Researcher: The site on this Poly A polymerase head domain-containing protein mixes aromatic rings with charged side chains, so a nanobody has to cover greasy surface while leaving charges paired or in water.

The target sequence is: MTIFEKVKKLDLPPGEYVVIGAGILEALGIRNTHDVDIIVAQKLFEKLRESKIYKEEIRWNKIFLIGNQIEIGIKLDWENYSTTIKEAINTATIIDGVPFLNLEETIKFKKAMGREKDFKDIELIEKYLKDSKK

The starting nanobody is: QWQLVESGGGLVQAGGSLRLSCTASGFTVSDANMGWYRQTAGNEREWVALIFSSGRTWYADSVKGRFTISRDNAKNTVYLQMNSLKPEDTAVYYCTANDEDPRTRPHGFYWGQGTPVTVSS

Structure prediction before any mutation:
Amino acid sequence: MTIFEKVKKLDLPPGEYVVIGAGILEALGIRNTHDVDIIVAQKLFEKLRESKIYKEEIRWNKIFLIGNQIEIGIKLDWENYSTTIKEAINTATIIDGVPFLNLEETIKFKKAMGREKDFKDIELIEKYLKDSKK
Amino acid sequence: QWQLVESGGGLVQAGGSLRLSCTASGFTVSDANMGWYRQTAGNEREWVALIFSSGRTWYADSVKGRFTISRDNAKNTVYLQMNSLKPEDTAVYYCTANDEDPRTRPHGFYWGQGTPVTVSS
Repeated sequence: MTIFEKVKKLDLPPGEYVVIGAGILEALGIRNTHDVDIIVAQKLFEKLRESKIYKEEIRWNKIFLIGNQIEIGIKLDWENYSTTIKEAINTATIIDGVPFLNLEETIKFKKAMGREKDFKDIELIEKYLKDSKK
Repeated sequence: QWQLVESGGGLVQAGGSLRLSCTASGFTVSDANMGWYRQTAGNEREWVALIFSSGRTWYADSVKGRFTISRDNAKNTVYLQMNSLKPEDTAVYYCTANDEDPRTRPHGFYWGQGTPVTVSS
């Protein structure tokens, strides 16, 4: 199942969510990912939480809704990175009808995460951008 | 719990060198991703260098070729060797630690208290 099929299967309202993290790397063919990380608007988050479909987990003092290969949160704030869901959606890159956090913001977020896998992803993004100029 | 103590900051002339040290307690430095951030006079924070648990390193473009991060597992200490220092390197330098598991780190990062570095022209 492609990342686009996984996200579309959730049937989320347009303008109320954005795919973050490594999702845009898969969408651009840079690499595959296991889990799809999604940030949703507050009202949508509360609706999804009330549905009782998802397992709740606390990570970084934030509530996440966990499904099969799906992770849903409401905030992009982390250590040295902050944005609003409205801004993230408004500047999202749309690929096959799915909104992704754009590459510039994705790099900033991955730097803030500070994990080796995130910095490997930054290297892949930088290579992709270099190769696209050719 | 996890504690990080930085040392080695100070005043140095442009072109000079300093070696920062960060001694960890509560965990083994080789089990974590260790790094250095800096905050400049304009309140800009930036990554300077990282050494991951794997031993791989990463450097900001602004310091590549001048700074070297390393660790001494026997002393549970991480170092930042800073050579060819420039006035633009003036900042408070913070040692950081994180692991790969977000469930064991509710805040994501541990920070030291910072060690100031001033590079005079």

Modeller: Every structure and binding outcome here comes from computation, and none from measurement. Residues are numbered sequentially along each chain, without an antibody scheme.

Researcher: Does the Leu50Asp, Gly108Thr mutant retain, exceed or fall short of the starting design's binding?

Modeller: It is predicted to fall far short. Leu50 in CDR2 originally rests against target Phe119, while Gly108 in CDR3 grazes target Trp78. The mutant has no reliable pose. Burying a carboxylate against a phenyl ring is probably costly, though either mutation could be responsible.

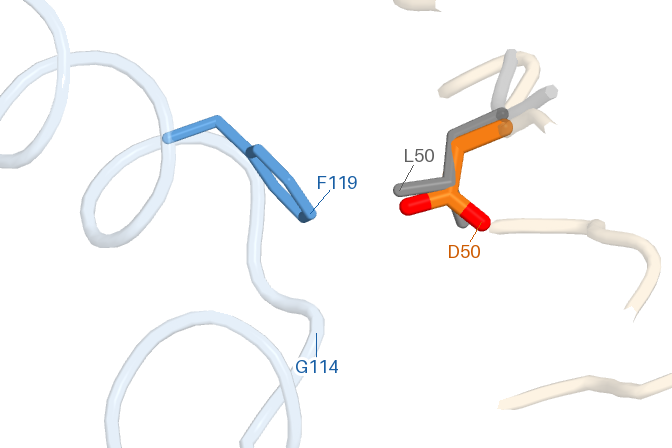
Leu50Asp near target Gly114 and Phe119, with the old side chain gray, the new one orange and target residues blue. Here and below, any dashes link polar atoms that lie close in one sampled model; the text goes by what most predictions agree on, which may be fewer bonds.

Researcher: Imagine the starting design with Arg56Pro, Asp99Gly and Pro106Tyr. How would its affinity compare?

Modeller: Predicted affinity is lower. Pro56 removes a positive charge near target Lys120, but gives up most of arginine's packing against target Glu116. Gly99 only brushes target Arg115, and Tyr106 finds no steady partner. Binder Phe109 also loses target Trp78, so lost packing may outweigh any relief from repulsion.

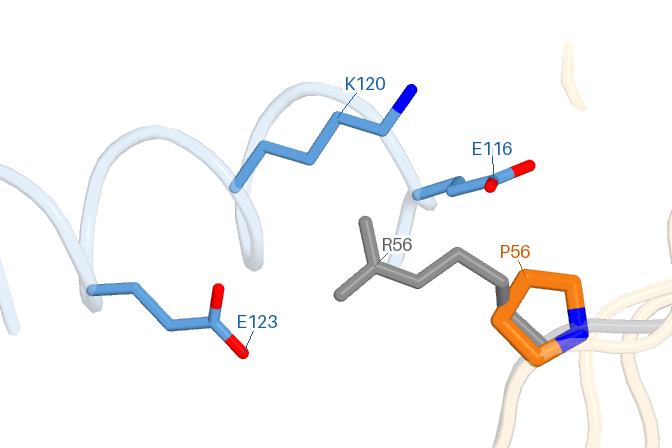
Arg56Pro beside target Glu116, Lys120 and Glu123.

Researcher: True or false: the Phe52Leu, Ser54Arg mutant binds less tightly than the starting design.

Modeller: True, far less tightly in the prediction. In CDR2, Phe52 lies against target Arg115, Glu116 and Phe119, and Ser54 hydrogen-bonds to that glutamate. Arginine might seem a good partner for it, but the mutant cannot be placed confidently. Losing the broad ring, the small hydrogen-bonding group or both could explain this.

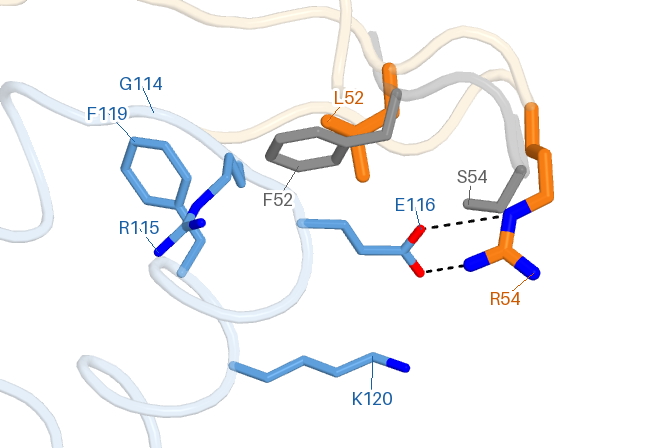
Phe52Leu and Ser54Arg with target Arg115, Glu116 and Phe119.

Researcher: Does the Ser54Ile, Gly108Leu, Phe109Tyr mutant show enhanced affinity?

Modeller: No, modelled affinity is greatly diminished. Isoleucine cannot make serine's hydrogen bond, and tyrosine adds a hydroxyl to a ring nestled among target Trp78, Glu79, Ala112 and Met113. Without a dependable pose, neither effect can be separated from the added bulk at binder position 108.

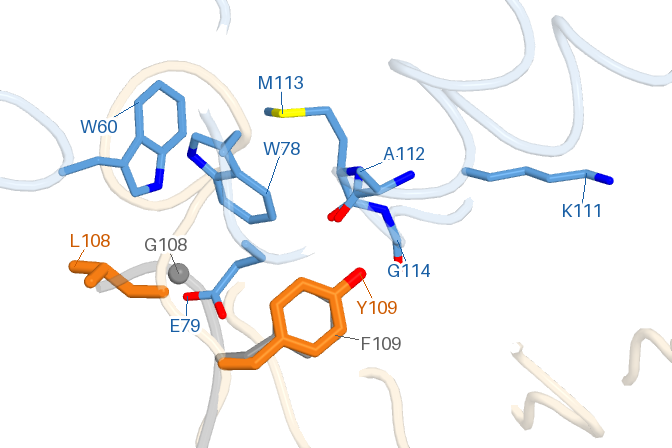
Phe109Tyr and Gly108Leu laid onto the earlier pose, near target Trp78, Glu79 and Met113.

Researcher: How would you characterise the impact of Phe52Asp and Arg56Tyr on the bound state?

Modeller: It is predicted to be strongly destabilised, with no convincing arrangement of the partners. Aspartate removes the ring that meets target Phe119 and would put negative charge near target Glu116. That seems unfavourable, but Tyr56 is not assessed alone.

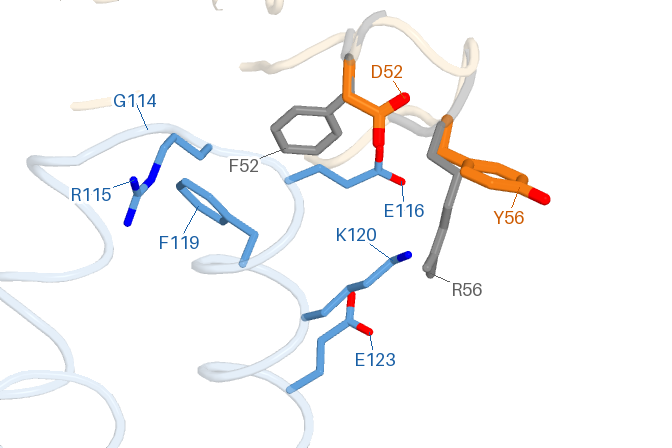
Phe52Asp and Arg56Tyr overlaid on the earlier pose, with target Glu116, Phe119 and Glu123.

Researcher: What do Trp58Tyr, Arg103Glu and Pro106Arg do to affinity?

Modeller: They lower computed affinity sharply. Tyr58 still meets target Phe119 and also reaches Glu123. In CDR3, however, reversing the charge at 103 removes a salt bridge to target Glu57, and neither Glu103 nor Arg106 holds a contact. Framework Trp47 also loses its hydrogen bond to the target Lys111 backbone. The starting sequence remains the best design so far.

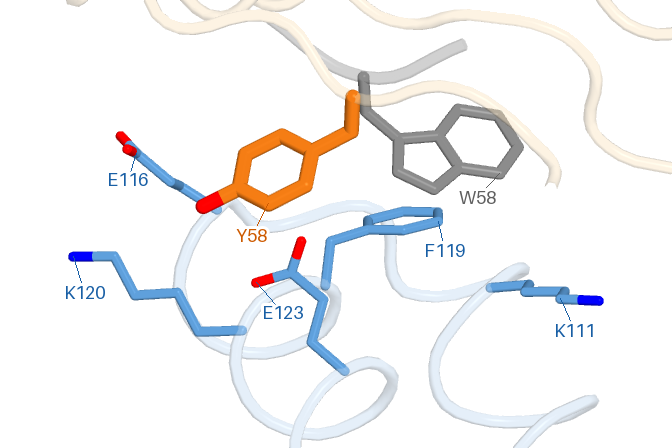
Trp58Tyr beside target Phe119, Lys120 and Glu123.

Researcher: Does the Pro102Asn, Arg105Lys mutant retain, exceed or fall short of that design's binding?

Modeller: It is predicted to exceed it. Pro102 in CDR3 simply leans on target Trp60, whereas Asn102 hydrogen-bonds to it through both backbone and side chain. Lys105, like the arginine, makes only glancing contact. Binder Glu100 gains a hydrogen bond to the target Lys117 backbone, although framework packing against target Asn80 is lost. The new polar contacts plausibly help, and both mutations carry forward into the best design so far.

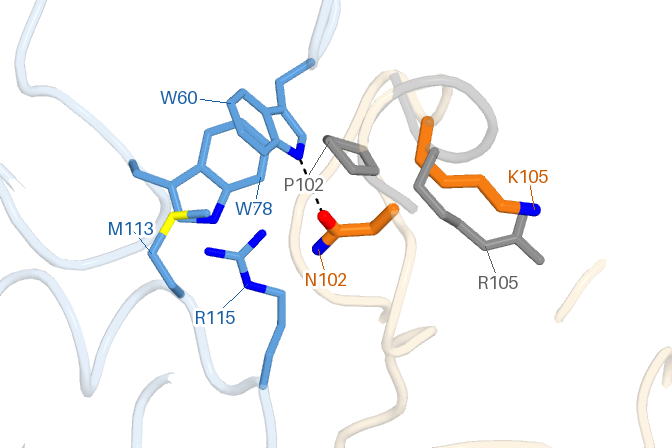
Pro102Asn and Arg105Lys with target Trp60, Trp78 and Arg115.

Researcher: Imagine adding only Phe52Leu and Phe109Tyr to that design. How would affinity compare?

Modeller: Expected affinity is much lower. Binder Phe109 now sits against target Glu79, Ala112, Met113 and Gly114, where an extra hydroxyl may fit poorly. Leu52 would also offer target Phe119 less surface than a ring does. Both are inferences, because the mutant's placement is uncertain.

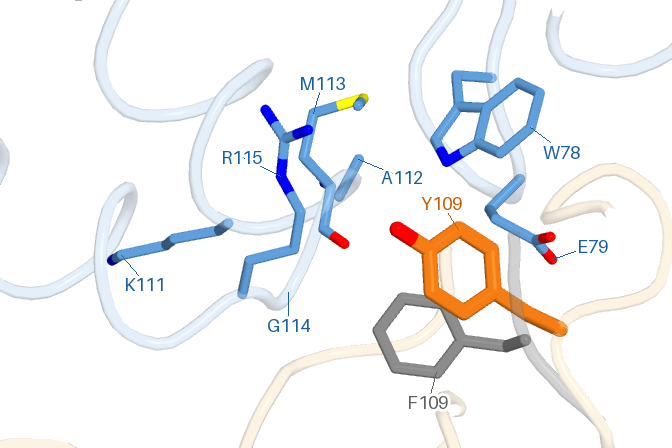
Phe109Tyr superimposed on the earlier pose, among target Glu79, Ala112, Met113 and Gly114.

Researcher: True or false: the Trp58Tyr, His107Trp, Phe109Arg mutant binds less tightly than the best design so far.

Modeller: True, by a wide predicted margin. In that design, Trp58 spans target Phe119, Lys120 and Glu123, while His107 skims target Trp78 and Glu79. The mutations shrink one ring, enlarge another and replace the packed Phe109 with a charge. No trustworthy pose emerges to show which matters most.

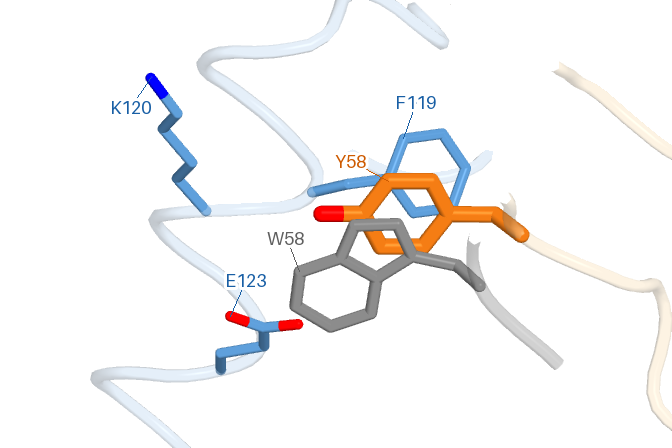
Trp58Tyr near target Phe119, Lys120 and Glu123.

Researcher: Do Glu100Pro and Lys105Arg enhance affinity?

Modeller: No, predicted affinity is diminished. Glu100 in CDR3 hydrogen-bonds to the backbone of target Glu116 and Lys117, whereas proline only brushes target Arg115. The restored Arg105 stays peripheral, and binder Asn102 loses its side-chain bond to target Trp60. A new salt bridge from binder Arg56 to target Glu116 apparently fails to compensate.

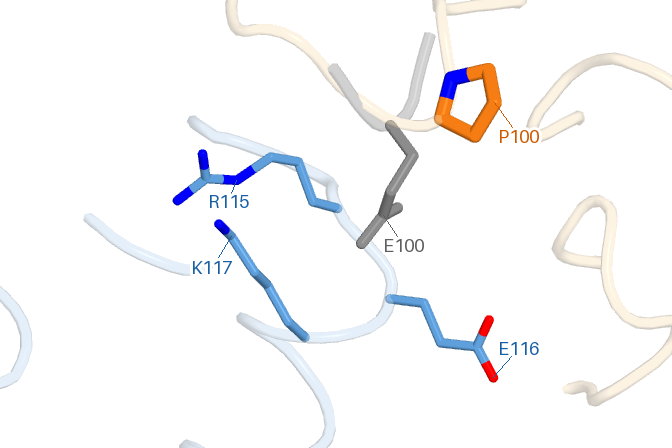
Glu100Pro beside target Arg115, Glu116 and Lys117.

Researcher: How do Phe52Met, Asp99Ser and Phe109Pro affect the bound state?

Modeller: The modelled complex is severely destabilised and has no clear geometry. Binder Asp99 hardly reaches target Arg115, so losing two well-packed rings is the likelier cause. Proline also lacks an amide hydrogen, which could disrupt the backbone hydrogen bond from position 109 to target Glu79.

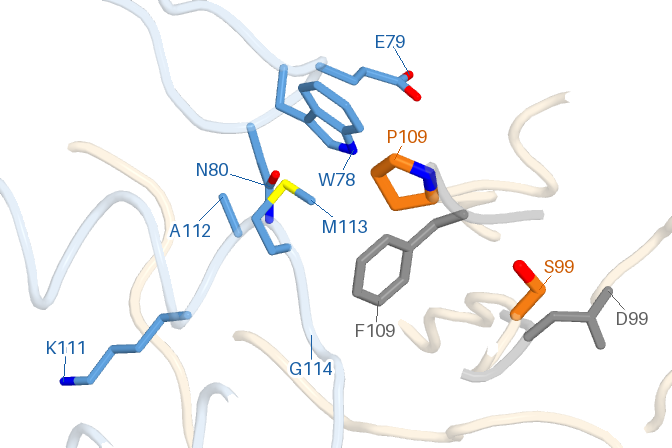
Phe109Pro and Asp99Ser with target Glu79, Ala112 and Met113.

Researcher: What do Phe52Leu and Trp58Tyr do to affinity?

Modeller: They are expected to lower it greatly. Both original CDR2 rings press against target Phe119, and both replacements are smaller. Thinner coverage of that residue is a reasonable explanation, though there is no reliable pose to confirm it.

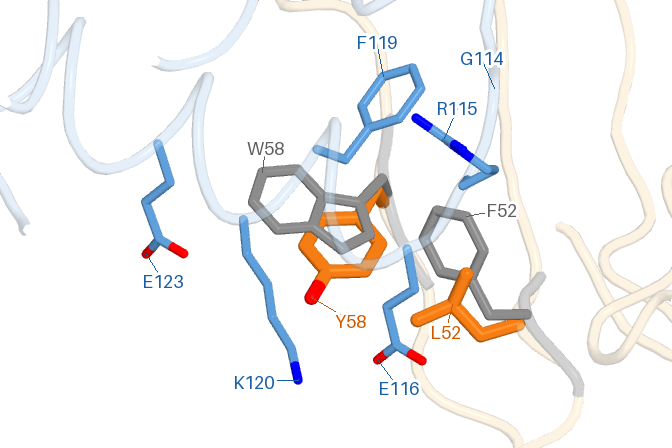
Phe52Leu and Trp58Tyr laid onto the earlier pose, around target Glu116, Phe119 and Glu123.

Researcher: Does the Leu50Glu, His107Phe mutant match, exceed or fall short of the best design so far?

Modeller: Its predicted binding falls far short, and its position is unresolved. Phe107 removes polar atoms near target Trp78 and Glu79, while Glu50 would bring an acid up to target Phe119. The echo of Leu50Asp suggests this spot suits a hydrophobic side chain, although neither acid appears alone.

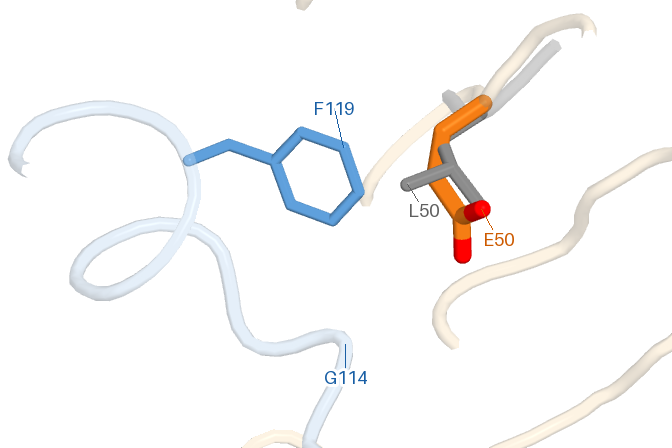
Leu50Glu near target Gly114 and Phe119.

Researcher: Imagine a mutant differing only by Phe52Leu, Arg56Asn and His107Ala. How would its affinity compare?

Modeller: Computed affinity is far lower. In the best design so far, Arg56 forms a salt bridge with target Glu123, which neutral asparagine cannot reproduce. The ring at binder position 52 goes too, along with the lightly engaged His107 side chain. The losses may add up, but the mutant's contacts cannot be assigned.

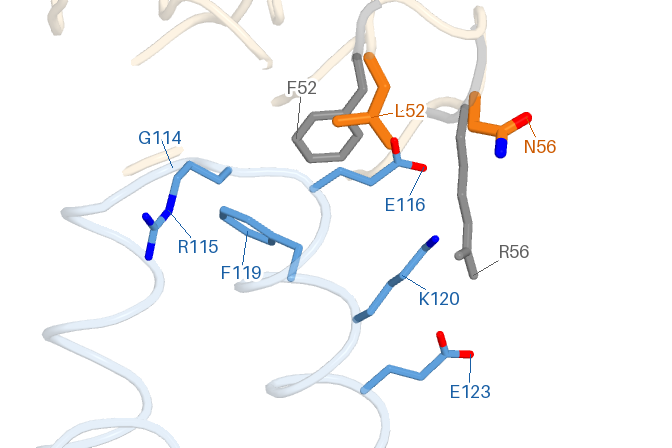
Phe52Leu and Arg56Asn overlaid on the earlier pose, with target Phe119, Lys120 and Glu123.

Researcher: True or false: the Asn102Ser, Phe109Lys mutant binds less tightly.

Modeller: True, predicted binding is much weaker, with no credible pose. Serine may be too short to copy asparagine's bond to target Trp60. Lysine would put a flexible, charged chain where a flat ring meets target Ala112 and Met113.

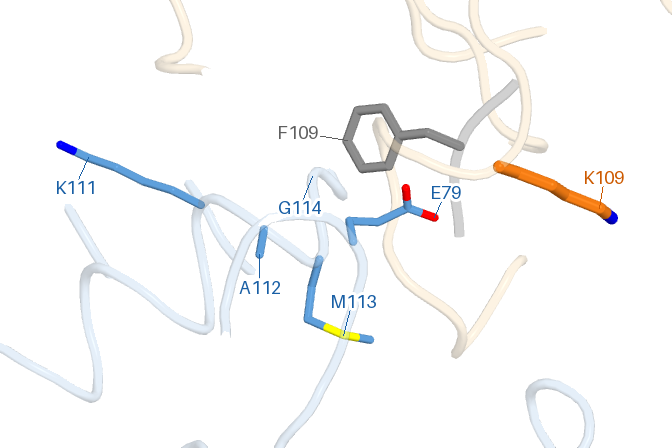
Phe109Lys among target Glu79, Lys111, Ala112 and Met113.

Researcher: Does the Phe52Trp, Arg56Tyr, Gly108Val mutant show enhanced affinity?

Modeller: Yes, predicted affinity is enhanced, and these mutations are kept. Trp52 preserves the packing against target Arg115, Glu116 and Phe119, and its indole adds a hydrogen bond to the target Gly114 backbone. Tyr56 lies along target Glu116 and Lys120 and hydrogen-bonds to Glu123, trading arginine's salt bridge for freedom from repulsion by that lysine. Val108 loses glycine's backbone bond to target Glu79, while binder His107 gains contacts with target Trp78 and Met113.

No single mutation can take the credit. Tyr56 also appears in the poorly faring Phe52Asp mutant, so a mutation should not be dismissed on one combination.

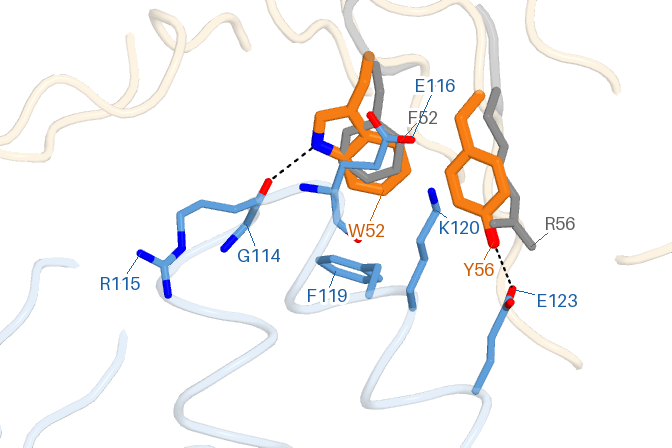
Phe52Trp and Arg56Tyr with target Gly114, Glu116, Phe119, Lys120 and Glu123.

Researcher: Which design is best overall?

Modeller: The one carrying Phe52Trp, Arg56Tyr, Pro102Asn, Arg105Lys and Gly108Val. It is predicted to bind better than the start, with moderate confidence in its interface.

Its sequence is: QWQLVESGGGLVQAGGSLRLSCTASGFTVSDANMGWYRQTAGNEREWVALIWSSGYTWYADSVKGRFTISRDNAKNTVYLQMNSLKPEDTAVYYCTANDEDNRTKPHVFYWGQGTPVTVSS

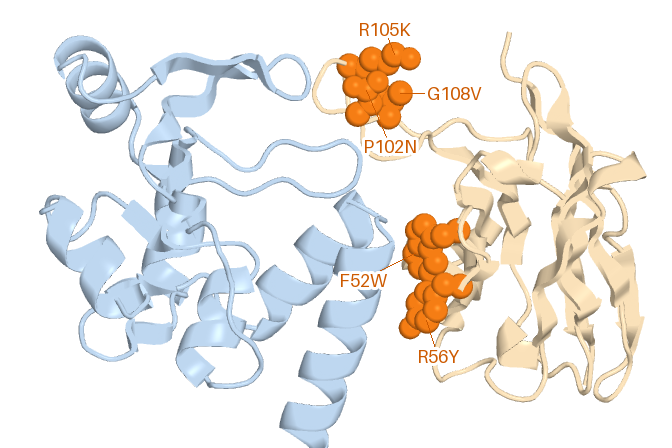
The whole final complex, with the target pale blue, the binder pale orange and side chains differing from the start as orange spheres.

Researcher: What does this target want from a binder?

Modeller: The predictions favour hydrophobic cover for target Phe119, supplied by binder Trp47, Leu50, Trp52 and Trp58. Beside it, they favour neutral hydrogen-bond donors, with Ser54 facing target Glu116 and Tyr56 facing target Glu123.

In CDR3, they favour Phe109 against target Glu79 and polar groups around target Trp60. That loop's details are less certain. In the final model, binder Asp101, Arg103 and His107 engage Trp60 in place of Asn102, and Asp101 pairs with target Arg115.

Since all the mutations come in combinations, the cautions are inferences. The predictions argue against acids at binder position 50, non-aromatic residues at 52, a smaller ring at 58, proline at 56 or 100, charge reversal at 103, and replacing Ser54 or Phe109.